Fitting a Minibinder to a Helical Phosphotransferase IIB-like Protein

A helical surface that mixes leucine, valine and methionine with glutamines and charged residues poses a double problem: a partner must cover the nonpolar side chains without stranding the polar ones. Here that surface belongs to a fructose-specific phosphotransferase system IIB-like protein from Aureimonas, and the partner is an 85-residue minibinder. Every structure and every effect on binding described here comes from computation, not experiment.

Target sequence: MPISDDTIRVMAGAVMKLQAQLQAQDLLLRGLYAERALQRGTFPQEAAEEVLGLGASLPSDPEDFEGHERHLADVRAALNAFAMTLKAQLDEARV

Starting binder: DDDDDDDDIAKLVADFLKNYLSYDDPDLTFSDLKEYAKATISFLRALISILEENNDDDDFDDILEKLRQVLQGYEYRYQLLIRIN

Structure prediction before any mutation:
């Protein structure tokens, strides 16, 4: 195997930067989705259902390698969690 | 002539980070963010595939697990990005 320790270190650094970016952008996306829902007058349950629908539309390919189904399940779980948080935020905003 | 595969992979990673994780461009648009997310997903899938093909004696199990977690995060974010409009 020709990949060196130096290349592995560069890849680990890239992973750390991408993970930090994901955290920052998750917070941004939560704010943008909530603002959009408020500007459009979308009910909290409807806004959550819109996000949940993205998980149902993800492609499923039975020819894929080991772990593919688990990966898709993890993506759907993340979308479900985002939807529940968005609904909670919008429910509070209604006061 | 230094066509070392290890150096090529390191350059690929470094070039991707420089080109797609920089926020220095004042003309960056929301459409650019969608394109960056798509490019990030494609890059991660290619890198994971290369490492899986070369994962003799499970040398890369730890970094592969982290890369798969990052890929899942970017795929989830991409779905949200394409719906924000």
């Amino acid at each position: 195997m020709p990949i060196s320790d130096d290349t592995i270190r560069v890849m680990a650094g890239a992973v750390m930067k991408l993970q930090a970016q994901l955290q920052a952008q998750d917070l941004l996306l939560r704010g943008l989705y909530a603002e959009r829902a408020l500007q459009r007058g979308t009910f909290p349950q409807e806004a959550a259902e819109e996000v949940l629908g993205l998980g149902a539309s993800l492609p499923s390919d039975p020819e894929d390698f080991e772990g593919h189904e688990r990966h898709l399940a993890d993506v759907r779980a993340a979308l479900n969690a985002f939807a529940m948080t968005l609904k909670a935020q919008l429910d509070e905003a209604r006061v | 002539d230094d066509d070392d595969d290890d150096d090529d992979i390191a350059k690929l990673v470094a070039d991707f980070l420089k080109n797609y994780l920089s926020y220095d461009d004042p003309d960056l648009t929301f459409s650019d963010l969608k394109e960056y997310a798509k490019a990030t997903i494609s890059f991660l899938r290619a890198l994971i595939s290369i490492l899986e093909e070369n994962n003799d004696d499970d040398d890369f199990d730890d970094i592969l697990e982290k890369l798969r977690q990052v890929l899942q995060g970017y795929e989830y974010r991409y779905q949200l990005l394409i719906r924000i409009n």

Each mutant is built on and compared with the template, the best design so far. Replacements are always in the binder, and the residues they contact are the target's.

Put simply, I63G and Q79A together are predicted to weaken binding. In the template's third helix, Ile63 rests on target Met11 and Gln79 on target Leu58. The mutant yields no reliable pose, but trimming both side chains plausibly removes useful nonpolar surface.

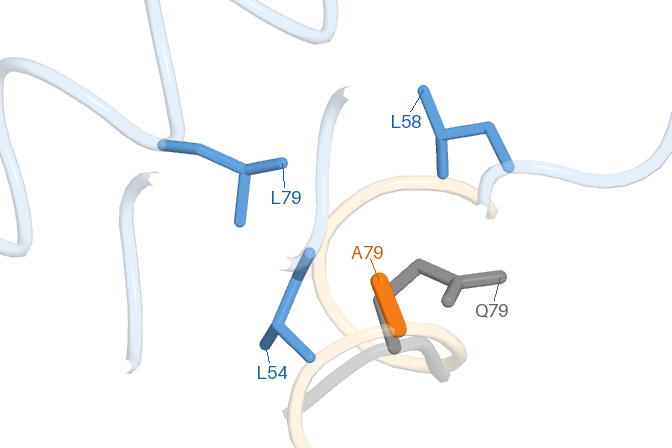
Q79A near target Leu54, Leu58 and Leu79, with the old side chain gray, the new one orange and target residues blue. Dashes in these pictures mark polar contacts in a single prediction; the text follows the consensus of the predictions, so the two can differ.

The Y23R, L44E, Y76F mutant should bind less tightly than the template. Binder Tyr23 normally hydrogen-bonds to target Gln25, Leu44 grazes target Leu18, and Tyr76 lies against target Ala78, Leu79 and Phe82. With no dependable pose, the cause is uncertain, although a carboxylate beside leucine is a suspect.

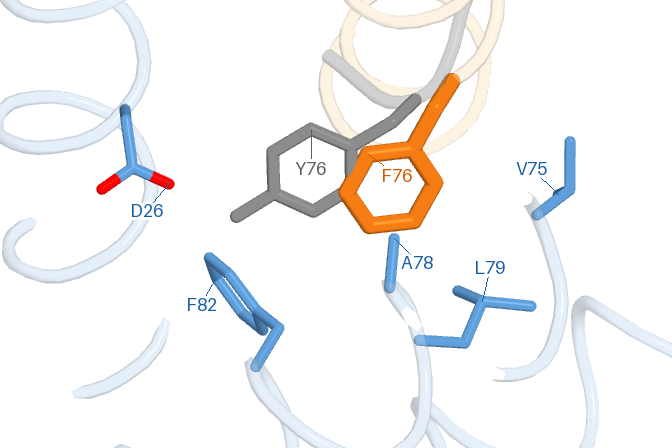
Y76F with target Asp26, Val75, Ala78, Leu79 and Phe82.

Introduced into the template, Y74R and Y76L produce a predicted loss in binding. Binder Tyr74 covers target Leu18 and Leu22, a patch probably ill suited to arginine's charge. This mutant also cannot be placed with confidence, and the two effects cannot be separated.

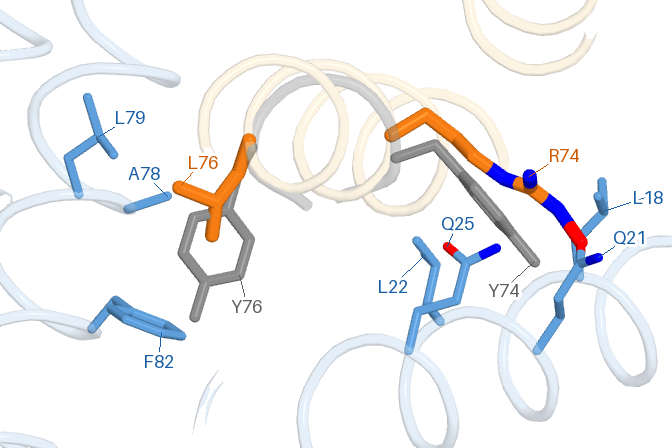
Y76L and Y74R with target Leu18, Gln21, Leu22, Gln25, Ala78, Leu79 and Phe82.

With R45K and Y76A introduced, the computed affinity rises, and this mutant becomes the template. Lys45, in the second helix, forms a salt bridge with target Asp64, where arginine had no steady partner. Ala76 keeps only the contact with target Leu79. A large side chain thus seems unnecessary there, though either replacement could supply the gain.

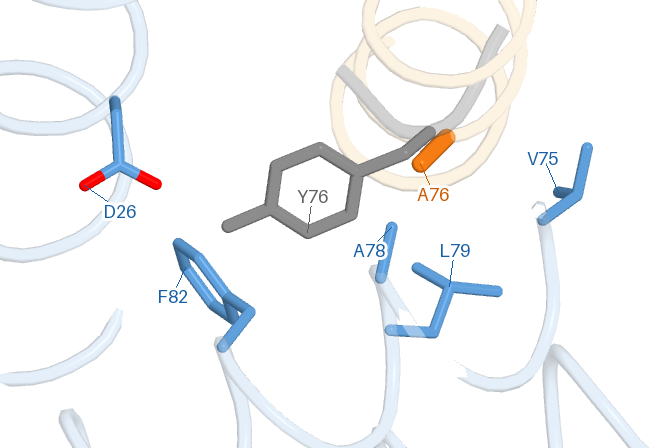
Y76A with target Asp26, Val75, Ala78, Leu79 and Phe82.

Engineered into the template, V13L, F16I and L47M greatly loosen predicted binding. The original residues meet target Val10, Leu18 and, lightly, Met11, respectively. No trustworthy pose emerges, but since all three replacements remain nonpolar, shape may matter as much as hydrophobicity.

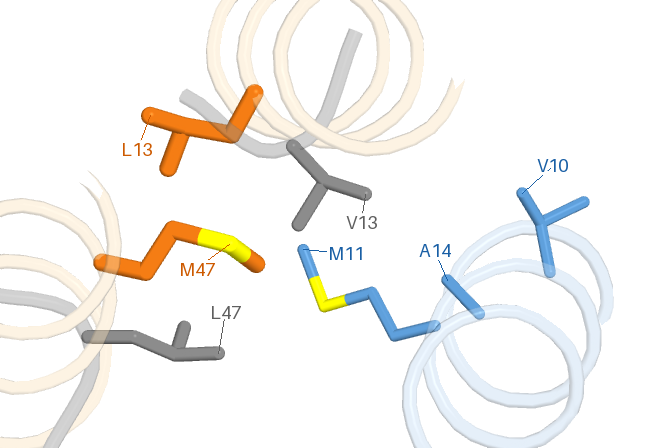
V13L and L47M with target Val10, Met11 and Ala14.

I63Q with E75D is expected to make the binder hold more tightly, and both are carried forward. Gln63 keeps isoleucine's contact with target Met11 and also reaches Ile8. Asp75 retains the hydrogen bond to target His71 but, being shorter than glutamate, no longer lies close to target Asp64. Broader packing and reduced repulsion may both contribute.

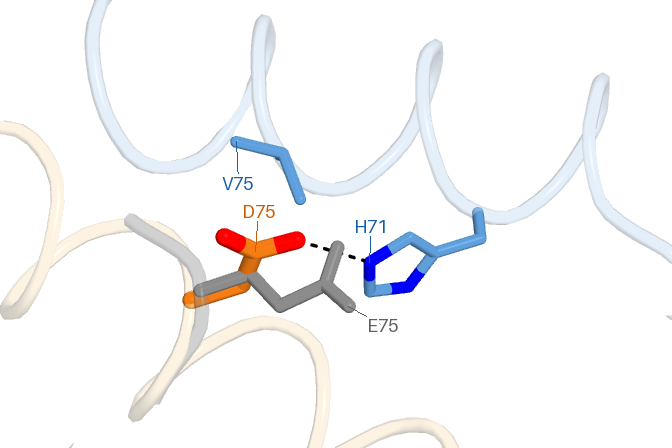
E75D with target His71 and Val75.

The A10K, Q79L, R83D mutant should bind about as well as the template, which is retained. Lys10 settles against target Thr7, Leu79 adds target Leu54 to its Leu58 contact, and Asp83 gains a salt bridge to target Arg36 and a hydrogen bond to Tyr33. Losses elsewhere, including a salt bridge from binder Lys45 to target Asp61, may offset these additions.

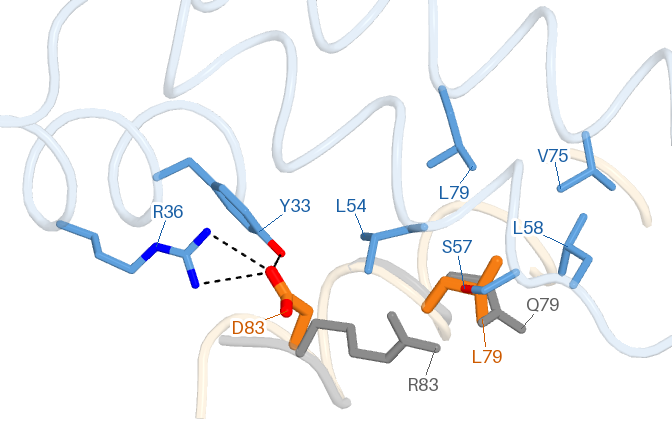
R83D and Q79L with target Tyr33, Arg36, Leu54, Ser57, Leu58, Val75 and Leu79.

F30Y and R83M produce no net change in predicted binding and are not kept. Tyr30 loses phenylalanine's contact with target Leu32. Met83 gives up a backbone hydrogen bond to target Arg36 but spreads over Tyr33, Glu50, Val51 and Leu54, perhaps an even exchange.

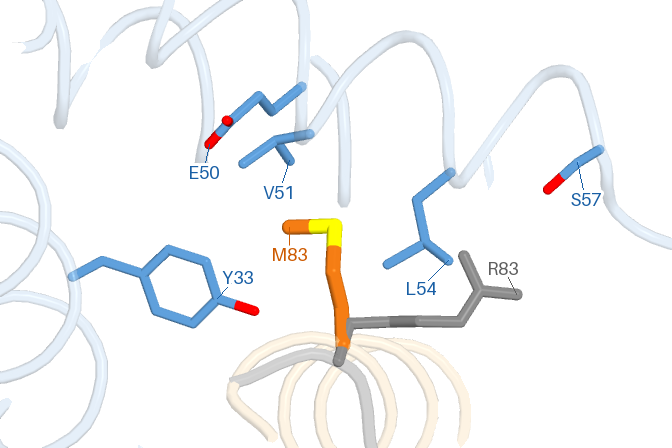
R83M with target Tyr33, Glu50, Val51, Leu54 and Ser57.

With T40W, Y74Q and N85Y introduced, the modelled affinity falls sharply. Trp40 touches target Leu18, as threonine did, and the terminal Tyr85 loses a backbone hydrogen bond to target Arg40. Gln74 still meets target Leu22 but forfeits both tyrosine's packing on Leu18 and its hydrogen bond to that residue's backbone. Losing the ring plausibly accounts for part of the damage.

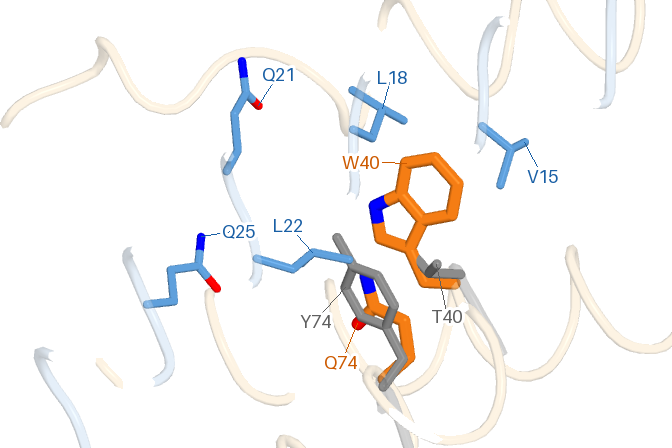
Y74Q and T40W with target Val15, Leu18, Gln21, Leu22 and Gln25.

The F60P and L71I pair greatly loosens predicted binding, leaving no reliable pose. In the template, Phe60 reaches from a loop to target Ile3 and Ile8, while Leu71 leans on target His71. Proline offers less surface and constrains the backbone, and isoleucine's early branching is less comfortable in a helix; either could be costly.

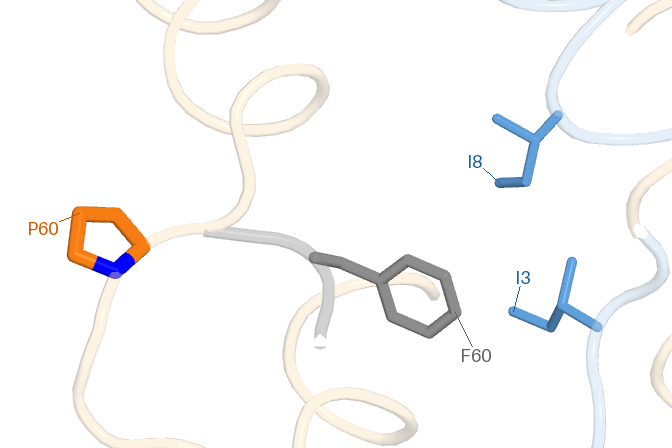
F60P, laid onto the template's pose, with target Ile3 and Ile8.

Together, F60Y, K66Y and Y74L are predicted to weaken the binder's hold. Tyr60 gains a hydrogen bond to the backbone of target Ile3 but leaves Ile8. Tyr66 stays on target Val15 without lysine's hydrogen bond to Gln19. Leu74 still touches target Leu18 and Leu22 but cannot bond to the Leu18 backbone. Each gives something up, so the blame is unassigned.

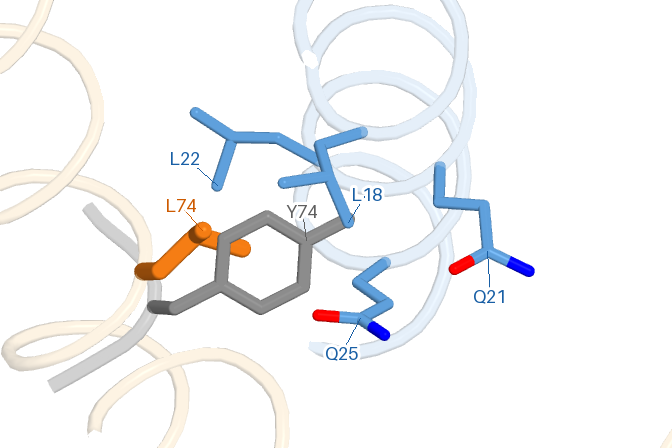
Y74L with target Leu18, Gln21, Leu22 and Gln25.

The L21V, Q72V, Q79L mutant should bind more tightly and becomes the template. Where glutamine touched only target Asp74, Val72 fits against His71, Asp74 and Val75. Val21, in a loop, makes a backbone hydrogen bond to target Gln21, and Leu79 offers target Leu58 a nonpolar partner. Since Q79L also appeared in a neutral mutant, the new packing at 72 is an attractive, though unisolated, explanation.

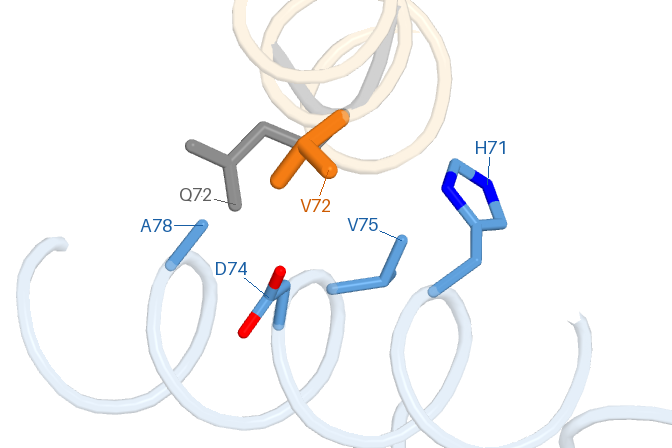
Q72V with target His71, Asp74, Val75 and Ala78.

Introduced into this template, A10K and I84L leave predicted binding essentially unchanged and are set aside. Lys10 again meets target Thr7, which alanine only brushed. Leu84 covers target Leu32, Tyr33 and Arg36 just as isoleucine does, suggesting that this patch accepts either isomer.

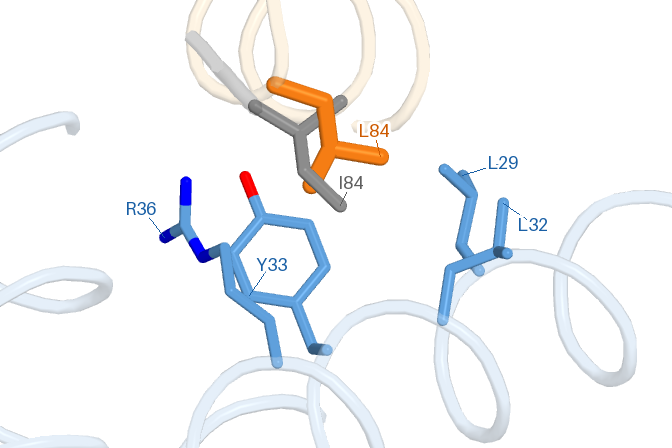
I84L with target Leu29, Leu32, Tyr33 and Arg36.

With V21L and A37N introduced, the computed affinity holds steady, and the template stands. Leu21 keeps the backbone hydrogen bond to target Gln21, which therefore does not require valine. Asn37 adds a hydrogen bond to target Gln25, but binder Tyr74 loses one to target Gln21, possibly cancelling the benefit.

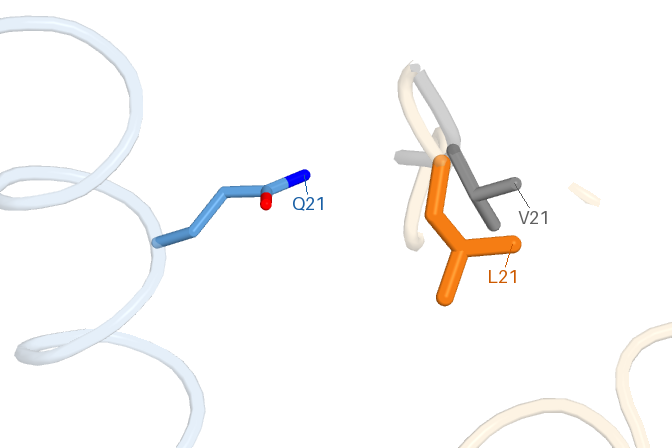
V21L with target Gln21.

Engineered into the template, V21H, V72T and L80I loosen predicted binding. His21 has no steady contact, and Thr72 trades packing on target His71 for a hydrogen bond. Binder Leu80 sits among target Leu29, Tyr33, Val51, Leu79 and Phe82; isoleucine misses Leu29 and Val51 and loses the backbone hydrogen bond to Tyr33. This pocket may distinguish between the isomers.

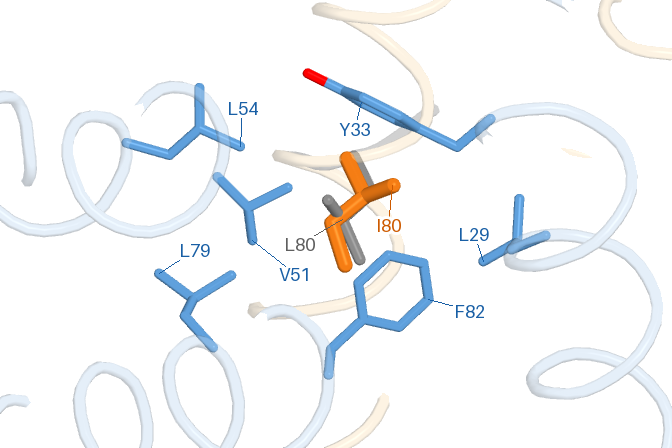
L80I with target Leu29, Tyr33, Val51, Leu54, Leu79 and Phe82.

F16L with L51D is expected to weaken binding severely. The template's Phe16 rests on target Leu18 and its Leu51 on target Met11. The mutant has no credible pose, but removing a ring and placing a charge against methionine could each disrupt nonpolar packing.

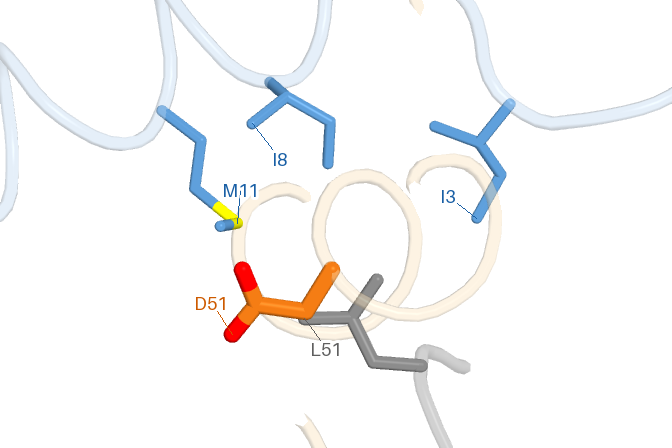
L51D, laid onto the template's pose, with target Ile3, Ile8 and Met11.

The Y74F, R77Y, R83N mutant should bind about as well as the template and is not adopted. Phe74 covers target Leu18 and Leu22 without tyrosine's hydrogen bonds, suggesting that the ring matters more than the hydroxyl. Tyr77 preserves arginine's packing on target Leu22, Gln25, Asp26 and Leu29, with a hydrogen bond replacing the salt bridge to Asp26. Asn83 keeps arginine's contacts.

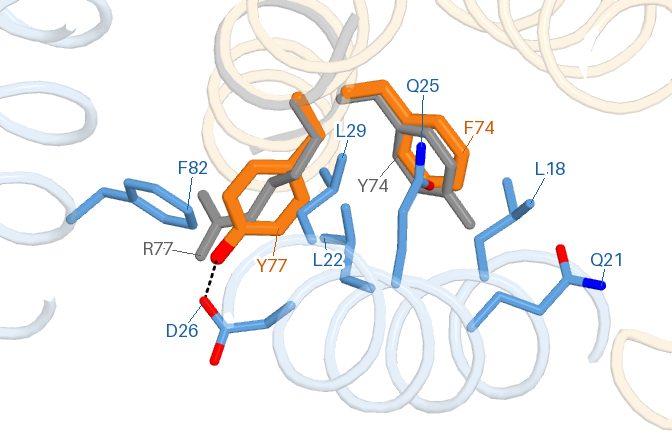
R77Y and Y74F with target Leu18, Gln21, Leu22, Gln25, Asp26, Leu29 and Phe82.

Introduced into the template, S22L and V72F produce a large predicted loss in binding. Leu22 finds no steady partner where serine skimmed target Gln21. Phe72 touches target Asp74 alone, abandoning His71 and Val75, so the ring may be too bulky for valine's niche.

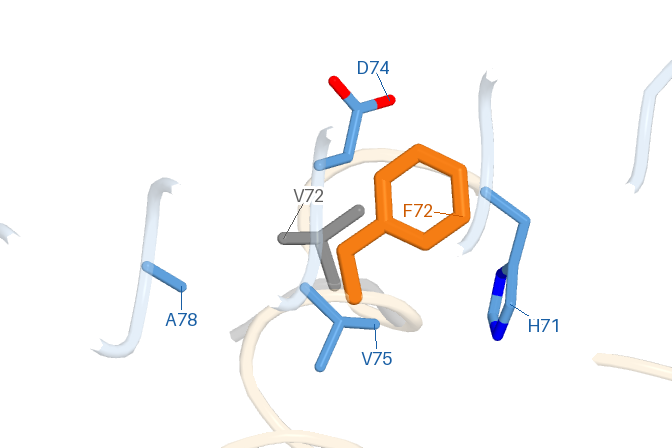
V72F with target His71, Asp74, Val75 and Ala78.

The best design overall carries L21V, R45K, I63Q, Q72V, E75D, Y76A and Q79L. It has a confidently modelled interface and is predicted to bind far better than the starting binder.

Final binder: DDDDDDDDIAKLVADFLKNYVSYDDPDLTFSDLKEYAKATISFLKALISILEENNDDDDFDDQLEKLRQVLVGYDARYLLLIRIN

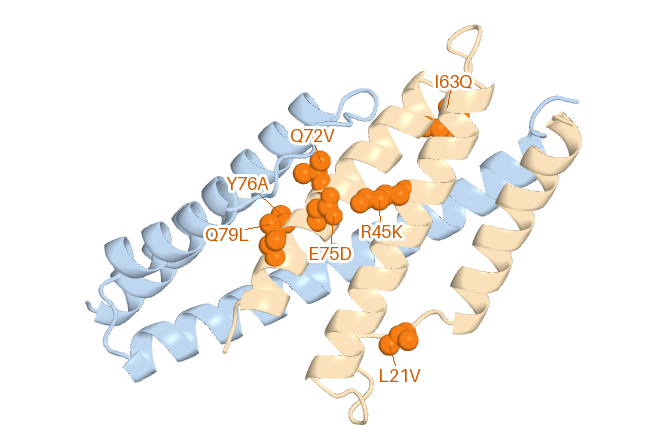
The final complex, with the target pale blue, the binder pale orange and side chains that differ from the start as orange spheres.

Because the replacements came in groups, the preferences of single positions remain inferences. The predictions favor an aromatic ring at binder position 74, over target Leu18 and Leu22, and leucine at 80, in the pocket around target Tyr33 and Phe82. They also favor keeping binder Phe16 on target Leu18, Leu51 on target Met11 and Phe60 on target Ile3 and Ile8. Compact side chains suit the middle of the third helix: valine at 72, alanine at 76, and aspartate at 75, which bonds to target His71 while staying clear of Asp64. Glutamine serves at 63 and leucine at 79, whereas positions 10, 77, 83 and 84 appear more tolerant. The changes to avoid are charges against the nonpolar patches, loss of the rings at 16, 60 and 74, and bulk at 72. An added hydrogen bond or salt bridge is no assurance of tighter predicted binding.